Designing a nanobody against a plant SUMO

A protein surface that mixes exposed hydrophobic side chains with carboxylates and backbone carbonyls poses a double problem: a binder must shield the greasy groups from water while supplying partners for any polar groups it buries. The site considered here, formed from helix, strand and loop, lay on the small ubiquitin-related modifier (SUMO) of Brassiceae. None of these nanobodies was made or assayed; all structures and binding effects were computed.

Target sequence: MSATQEDDKKPVDEGEARIILKVKIVDGYEVIFRMQRSAQLKKLMNAFCDRNFVDFDSIIFLFDGRPLRAEQTPDELDMKDGDEIEAMLNQSGGP

Starting nanobody: QVQLVETGGGLVQTGGSLRLSCKASGRTSSIYLMGWFRQAPGKERDFVAKIGWSGGTTTYADSVKGRFTISRDNASNMVYLLMNNLKPEDTAVYYCAARLFSSNPRLRGFGPIYWGQGTQVTVSS

Residues were numbered sequentially along each chain, without an antibody numbering scheme. In the starting model, target F53 was surrounded by binder L33 in CDR1, framework F37, K50 in CDR2, and A97, R99 and I113 in CDR3. Binder F47 lay against target D50, while binder L107, R108 and F110 reached a region including target I25, V26, I59 and L89. Each mutant was compared with the parent sequence, meaning the best design at that point.

1. The K50W, P105V mutant's predicted grip on the target was looser than before. Binder K50 had formed a salt bridge with target D50, hydrogen-bonded to the backbone of C49 and V54, and rested against F53, whereas P105 in CDR3 only grazed target L89. The mutant could not be placed reliably. Tryptophan lacks lysine's charge, a plausible cause, although the mutations were not separated.

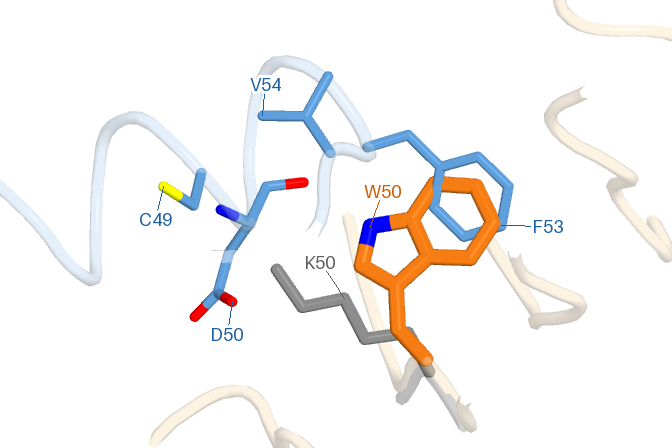
K50W laid onto the parent pose, with the old side chain gray, the new one orange, and target C49, D50, F53 and V54 blue. Here and below, any dashes link polar atoms that lie close in one sampled model; the text counts only contacts that most of the models share.

2. Taken together, Y32W and L33I in CDR1 appeared binding-neutral in the prediction. Tryptophan turned glancing contacts into packing against target V54, S58 and L89, and isoleucine added target D55 to F53 and V54. Elsewhere, binder R108 gained a salt bridge with target E86, but binder R99 lost its hydrogen bond to F53. The extra contacts brought no net benefit, and neither mutation was kept.

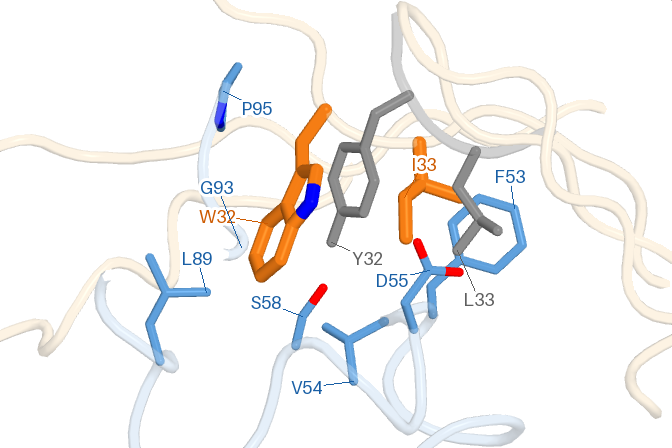
Y32W and L33I beside target F53, V54, D55, S58 and L89.

3. For R108Y with G109L, predicted affinity was similar to that of the parent sequence, which was retained. In CDR3, tyrosine preserved arginine's contact with target L89 but gave up the packing and backbone hydrogen bond at P95. Leucine reached target S58 and L89, where glycine had offered little, so gains and losses may have cancelled.

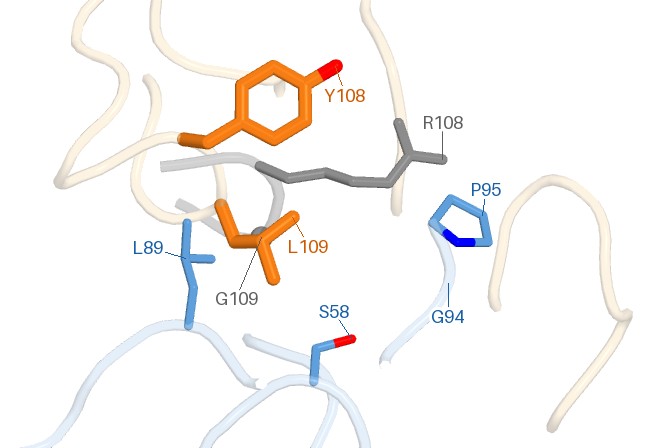
R108Y and G109L near target S58, L89, G94 and P95.

4. With P105E and F110T, the modelled grip was no tighter or looser, and the parent sequence stood. Glutamate found no lasting partner. Binder F110 had lain among target I25, V54 and I59, while the smaller threonine met L89 instead, suggesting that this part of CDR3 could settle in more than one way.

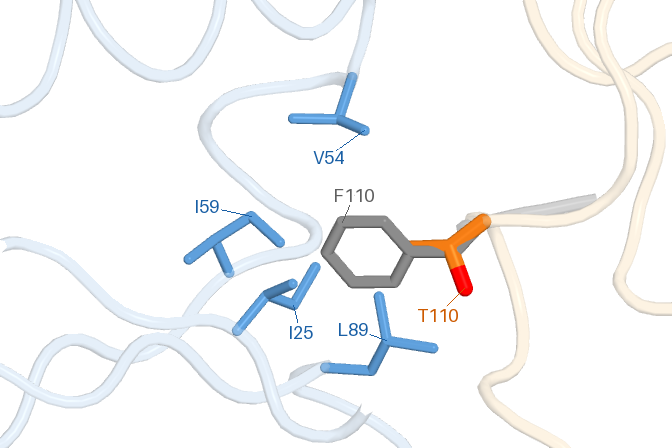
F110T with target I25, V54, I59 and L89.

5. Taken on its own, R99Y was predicted to disfavor binding. Binder R99 had lain against target F53 while hydrogen-bonding to the backbone of N52 and F53. No dependable pose emerged for tyrosine. Its rigid ring probably could not reproduce arginine's combination of a flexible hydrocarbon stem and a tip rich in hydrogen-bond donors.

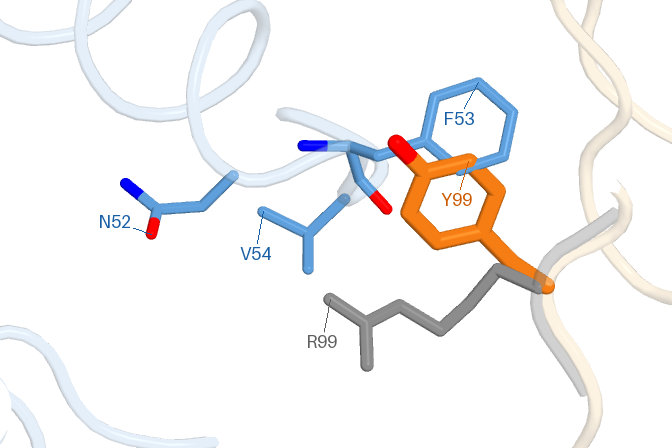
R99Y laid onto the parent pose beside target N52, F53 and V54.

6. For L33Y with G35V, computed affinity was lower than the parent's. Binder L33 had covered target F53 and V54, and nearby G35 had just brushed F53. Both mutations added bulk beside that ring, so crowding was a reasonable inference, but the mutant's placement was too uncertain to confirm it.

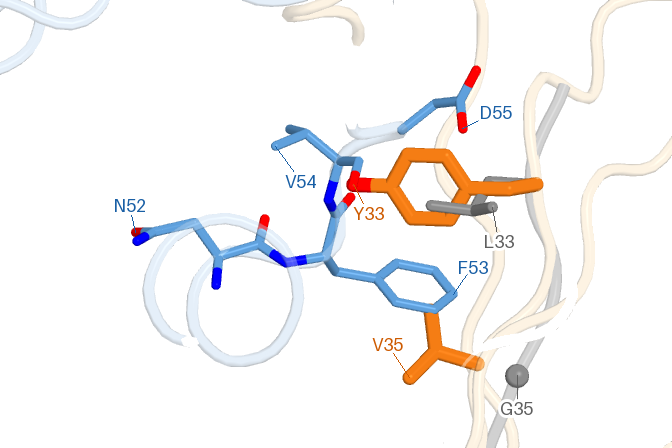
L33Y and G35V laid onto the parent pose near target N52, F53, V54 and D55.

7. The G109Y, F110I mutant was expected to hold the target about as tightly as before, and was not adopted. Tyrosine gained packing against target S58, while isoleucine traded phenylalanine's contacts with target I25, V54 and I59 for L89. As in mutant 4, the aromatic ring at binder position 110 seemed replaceable.

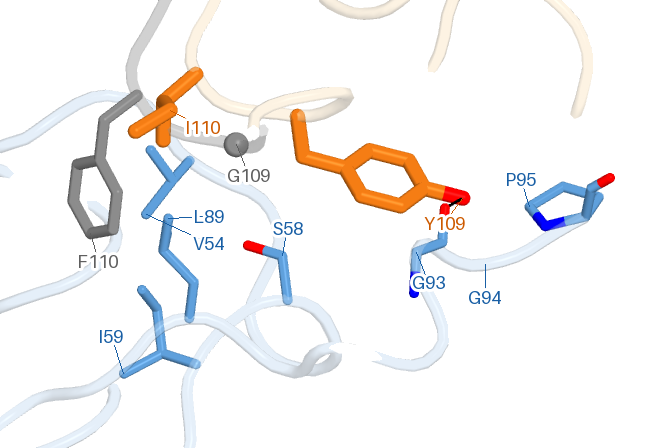
G109Y and F110I near target V54, S58, I59 and L89.

8. As a pair, L33I and F110E appeared to disfavor binding in the model. The original residues had both touched target V54, and the mutant had no trustworthy pose. Because L33I had been tolerated in mutant 2, suspicion fell on glutamate: unlike threonine or isoleucine, it would bring a charge toward hydrophobic target I25 and I59.

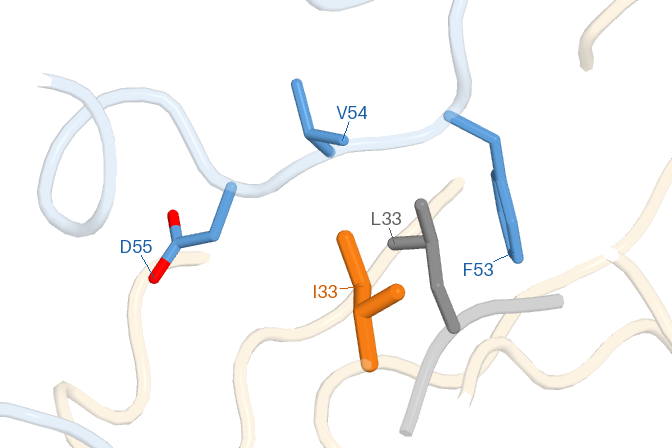
L33I beside target F53, V54 and D55.

9. R99L had lower predicted affinity than the parent sequence. Its contacts could not be assigned with confidence. Leucine could in principle cover target F53, but its side chain cannot donate hydrogen bonds to the backbone as arginine had, which suggested that hydrophobic contact alone was insufficient here.

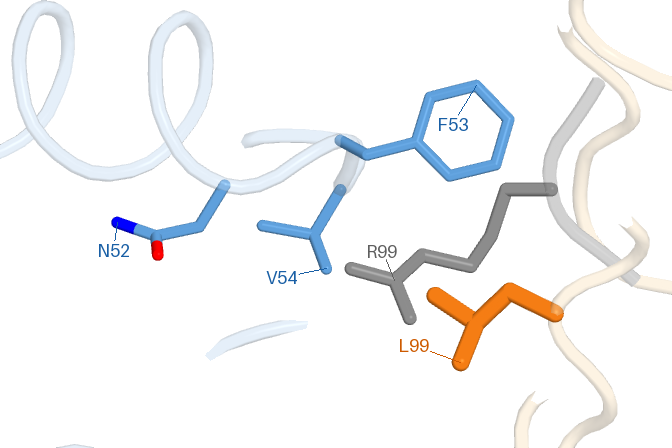
R99L with target N52, F53 and V54.

10. The Y32V, R99I mutant's computed grip was looser than before, and its position on the target was unresolved. Binder Y32 had only skimmed target F53, V54, D55 and S58. Loss of arginine's backbone hydrogen bonds was therefore the likelier explanation, consistent with the single mutations at position 99, though valine may have contributed.

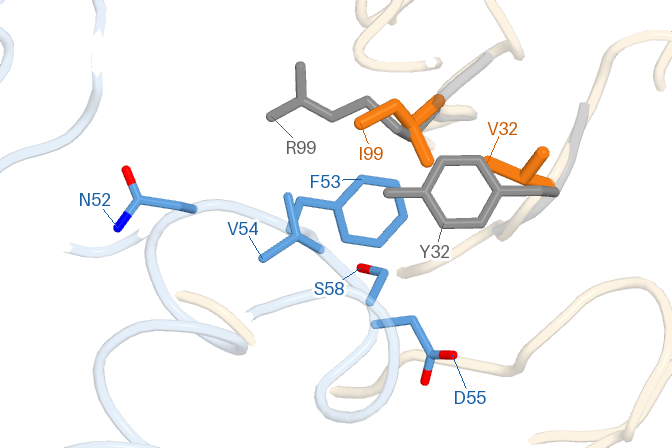
Y32V and R99I laid onto the parent pose near target N52, F53, V54, D55 and S58.

11. Together, L33W and R108Q were predicted to work against binding. No reliable complex was obtained. Tryptophan may have been too large for leucine's place against target F53 and V54. Glutamine might also have disturbed arginine's contacts with target L89 and P95, although mutant 3 had tolerated a replacement there.

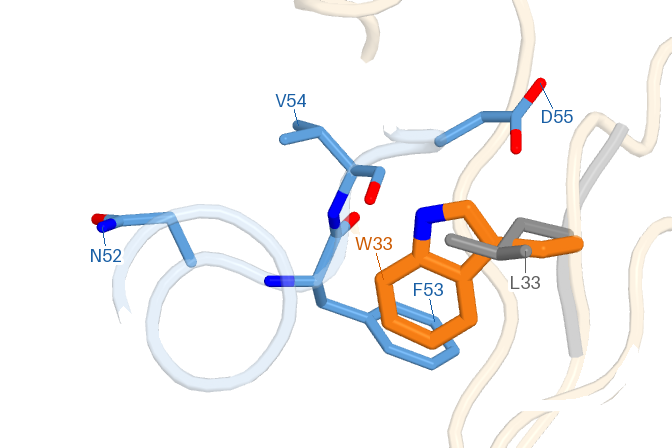
L33W laid onto the parent pose beside target N52, F53, V54 and D55.

12. For L33Y with L107W, modelled affinity fell below the parent's. Binder L33 had contacted target F53 and V54, and binder L107 target V26; where their replacements sat remained uncertain. Every aromatic tried at position 33 had accompanied a predicted loss, hinting at a size limit, but always alongside another mutation.

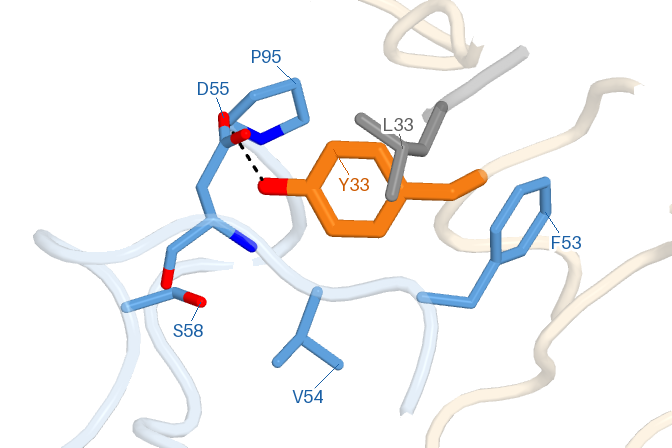
L33Y near target F53, V54, D55 and S58.

13. The L33I, G52L mutant's predicted grip was tighter than before. Isoleucine kept target F53 and V54 and added D55. In CDR2, leucine also leaned on D55, where glycine had made no steady contact, and binder Y32 gained a hydrogen bond to target S58. Modest aliphatic side chains seemed to extend the fit along this edge, though neither mutation was tested alone. Both entered the parent sequence.

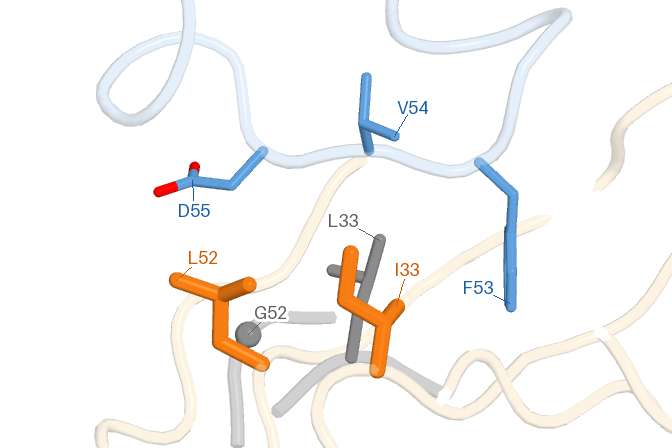
L33I and G52L beside target F53, V54 and D55.

14. By itself, K50E was predicted to disfavor binding strongly, and it left no credible pose. Lysine had paired with target D50 and donated hydrogen bonds to the backbone of C49 and V54. Glutamate could do neither and would probably repel D50. Together with mutant 1, this argued for a positive charge at binder position 50.

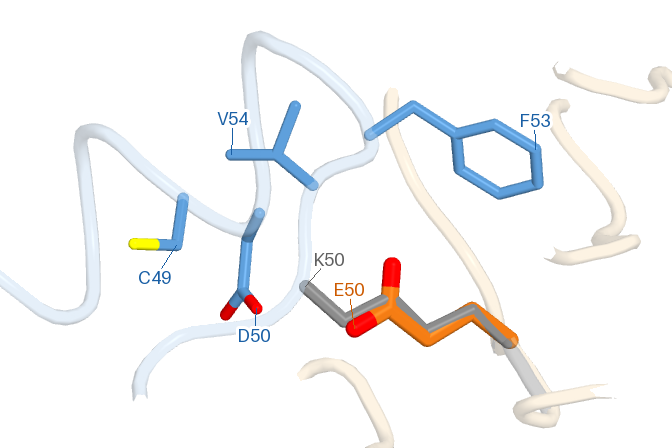
K50E laid onto the parent pose with target C49, D50, F53 and V54.

15. G35L had far lower computed affinity than the parent sequence. Glycine had scarcely touched target F53, and the leucine mutant could not be positioned with confidence. The likely lesson, also consistent with mutant 6, was that a residue can matter by leaving room, whether for the target's ring or for the binder's own neighboring side chains.

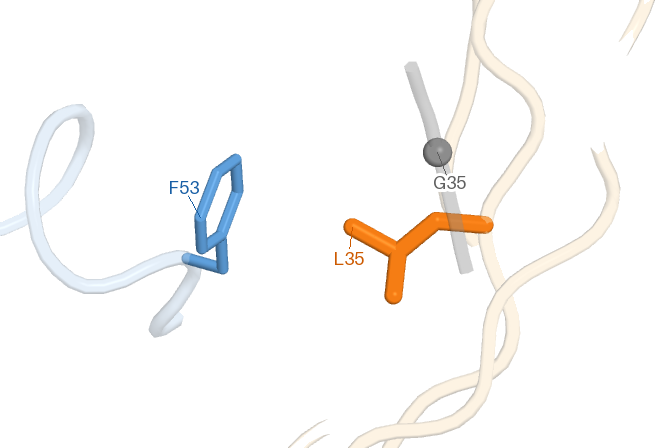
G35L beside target F53.

16. With I33R and R99A, the expected grip was far looser than before. Arginine put a long, charged side chain where isoleucine had met target F53, V54 and D55, while alanine removed the group that bonded to the backbone of target N52 and F53. Either could have disrupted the enclosure of F53, and no dependable structure distinguished them.

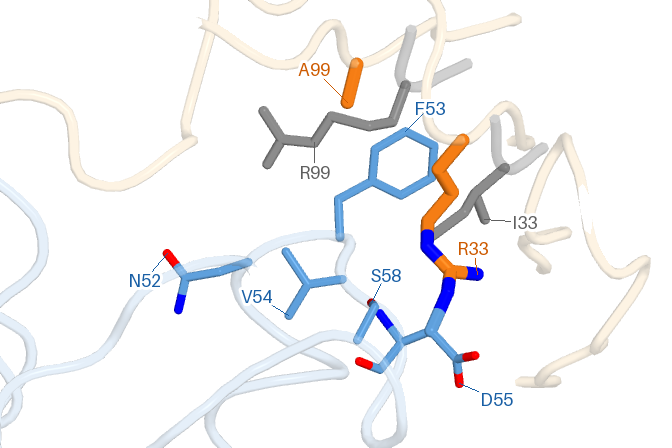
I33R and R99A near target N52, F53, V54, D55 and S58.

17. Taken on its own, S102R appeared to favor binding in the prediction. This CDR3 serine had lacked a steady partner, whereas arginine lay against target L89, presumably because its long stem could reach that hydrophobic side chain. Binder I33 lost contact with target D55, without cancelling the benefit. S102R was carried forward.

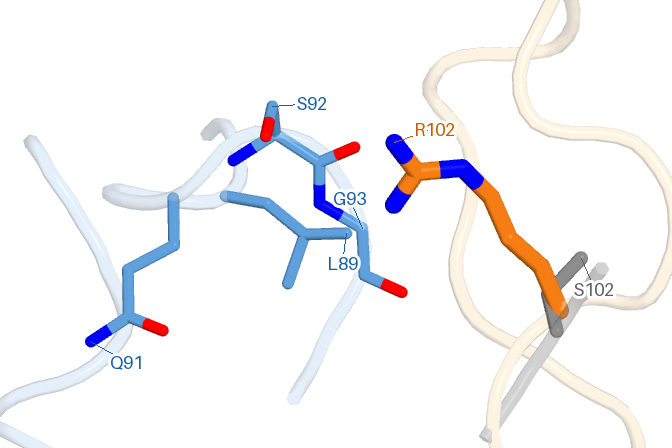
S102R with target L89, Q91, S92 and G93.

18. For R108P with G109L, predicted affinity was higher than the parent's, and both were kept. Binder R108, which by now rested on target V26, gave way to a proline that merely grazed D27. Leucine replaced glycine's fleeting contacts with packing against target I25, while binder R102 left L89. Hydrophobic burial and a stiffer loop may both have helped. G109L had brought no gain with R108Y in an earlier parent, so context seemed important.

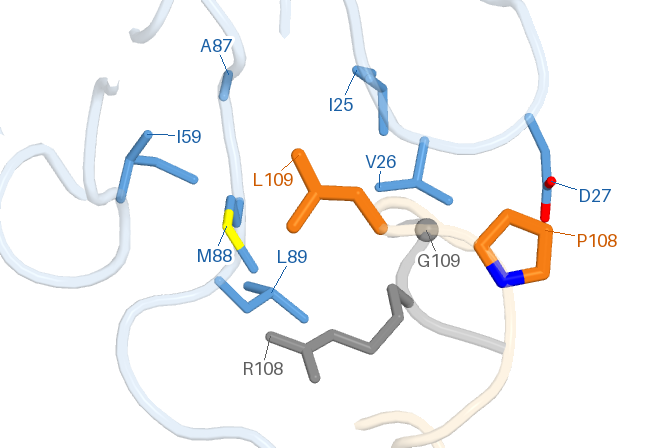
R108P and G109L near target I25, V26, D27, I59 and L89.

19. The R99N, P105Q mutant's modelled grip was looser than before, and it was set aside. Asparagine kept a hydrogen bond to the backbone of target F53 but lost the bond to N52 and the packing on F53 and V54. Binder position 105 had no steady contact in either form, and binder I33 regained target D55. Asparagine was probably too short to do all of arginine's work.

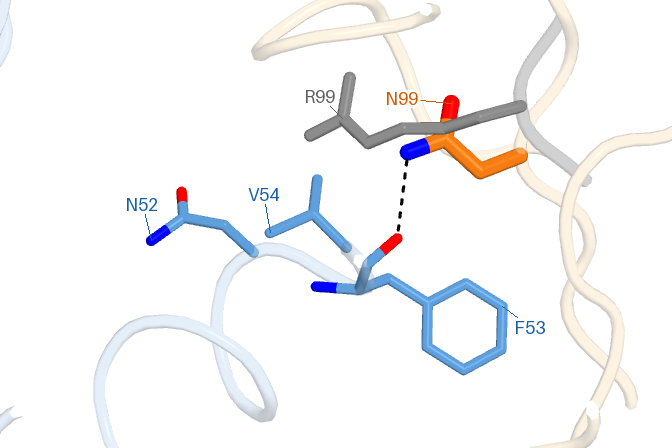
R99N beside target N52, F53 and V54.

The best design overall was mutant 18, carrying L33I, G52L, S102R, R108P and G109L. It was predicted to bind far better than the starting nanobody, with moderate confidence in the modelled interface.

Final sequence: QVQLVETGGGLVQTGGSLRLSCKASGRTSSIYIMGWFRQAPGKERDFVAKILWSGGTTTYADSVKGRFTISRDNASNMVYLLMNNLKPEDTAVYYCAARLFRSNPRLPLFGPIYWGQGTQVTVSS

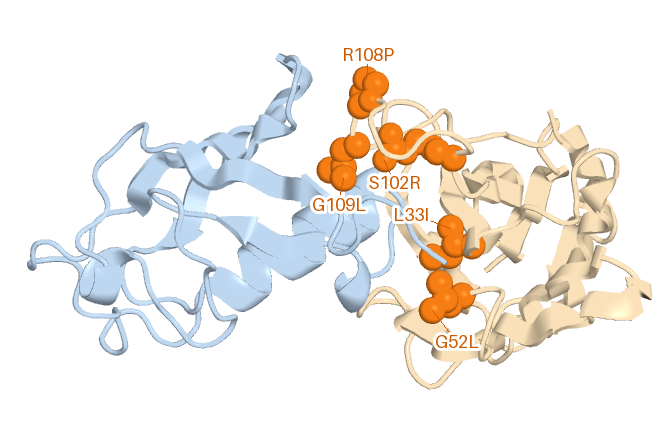
The final complex, with the target pale blue, the binder pale orange, and side chains that differ from the start as orange spheres.

The predictions favored a binder that enclosed target F53 with I33, F37, A97, I113 and the stems of K50 and R99. Those basic residues also served the polar rim, K50 at target D50 and the V54 backbone, and R99 at the backbone of N52 and F53. Position 33 suited a medium aliphatic side chain, and position 35 glycine. Around this center, the favored design placed binder L52 against target D55, hydrogen-bonded binder Y32 to target D55 and S58, and paired binder E44 with target R51.

The rest of CDR3 was more permissive, but the predictions preferred arginine at 102 and proline with leucine at 108 and 109, leaving binder L109 and F110 on the hydrophobic patch around target I25. They argued against replacing R99, reversing the charge at 50 or filling the space at 35. Less directly, they also disfavored aromatic or charged residues at 33 and an acid at 110.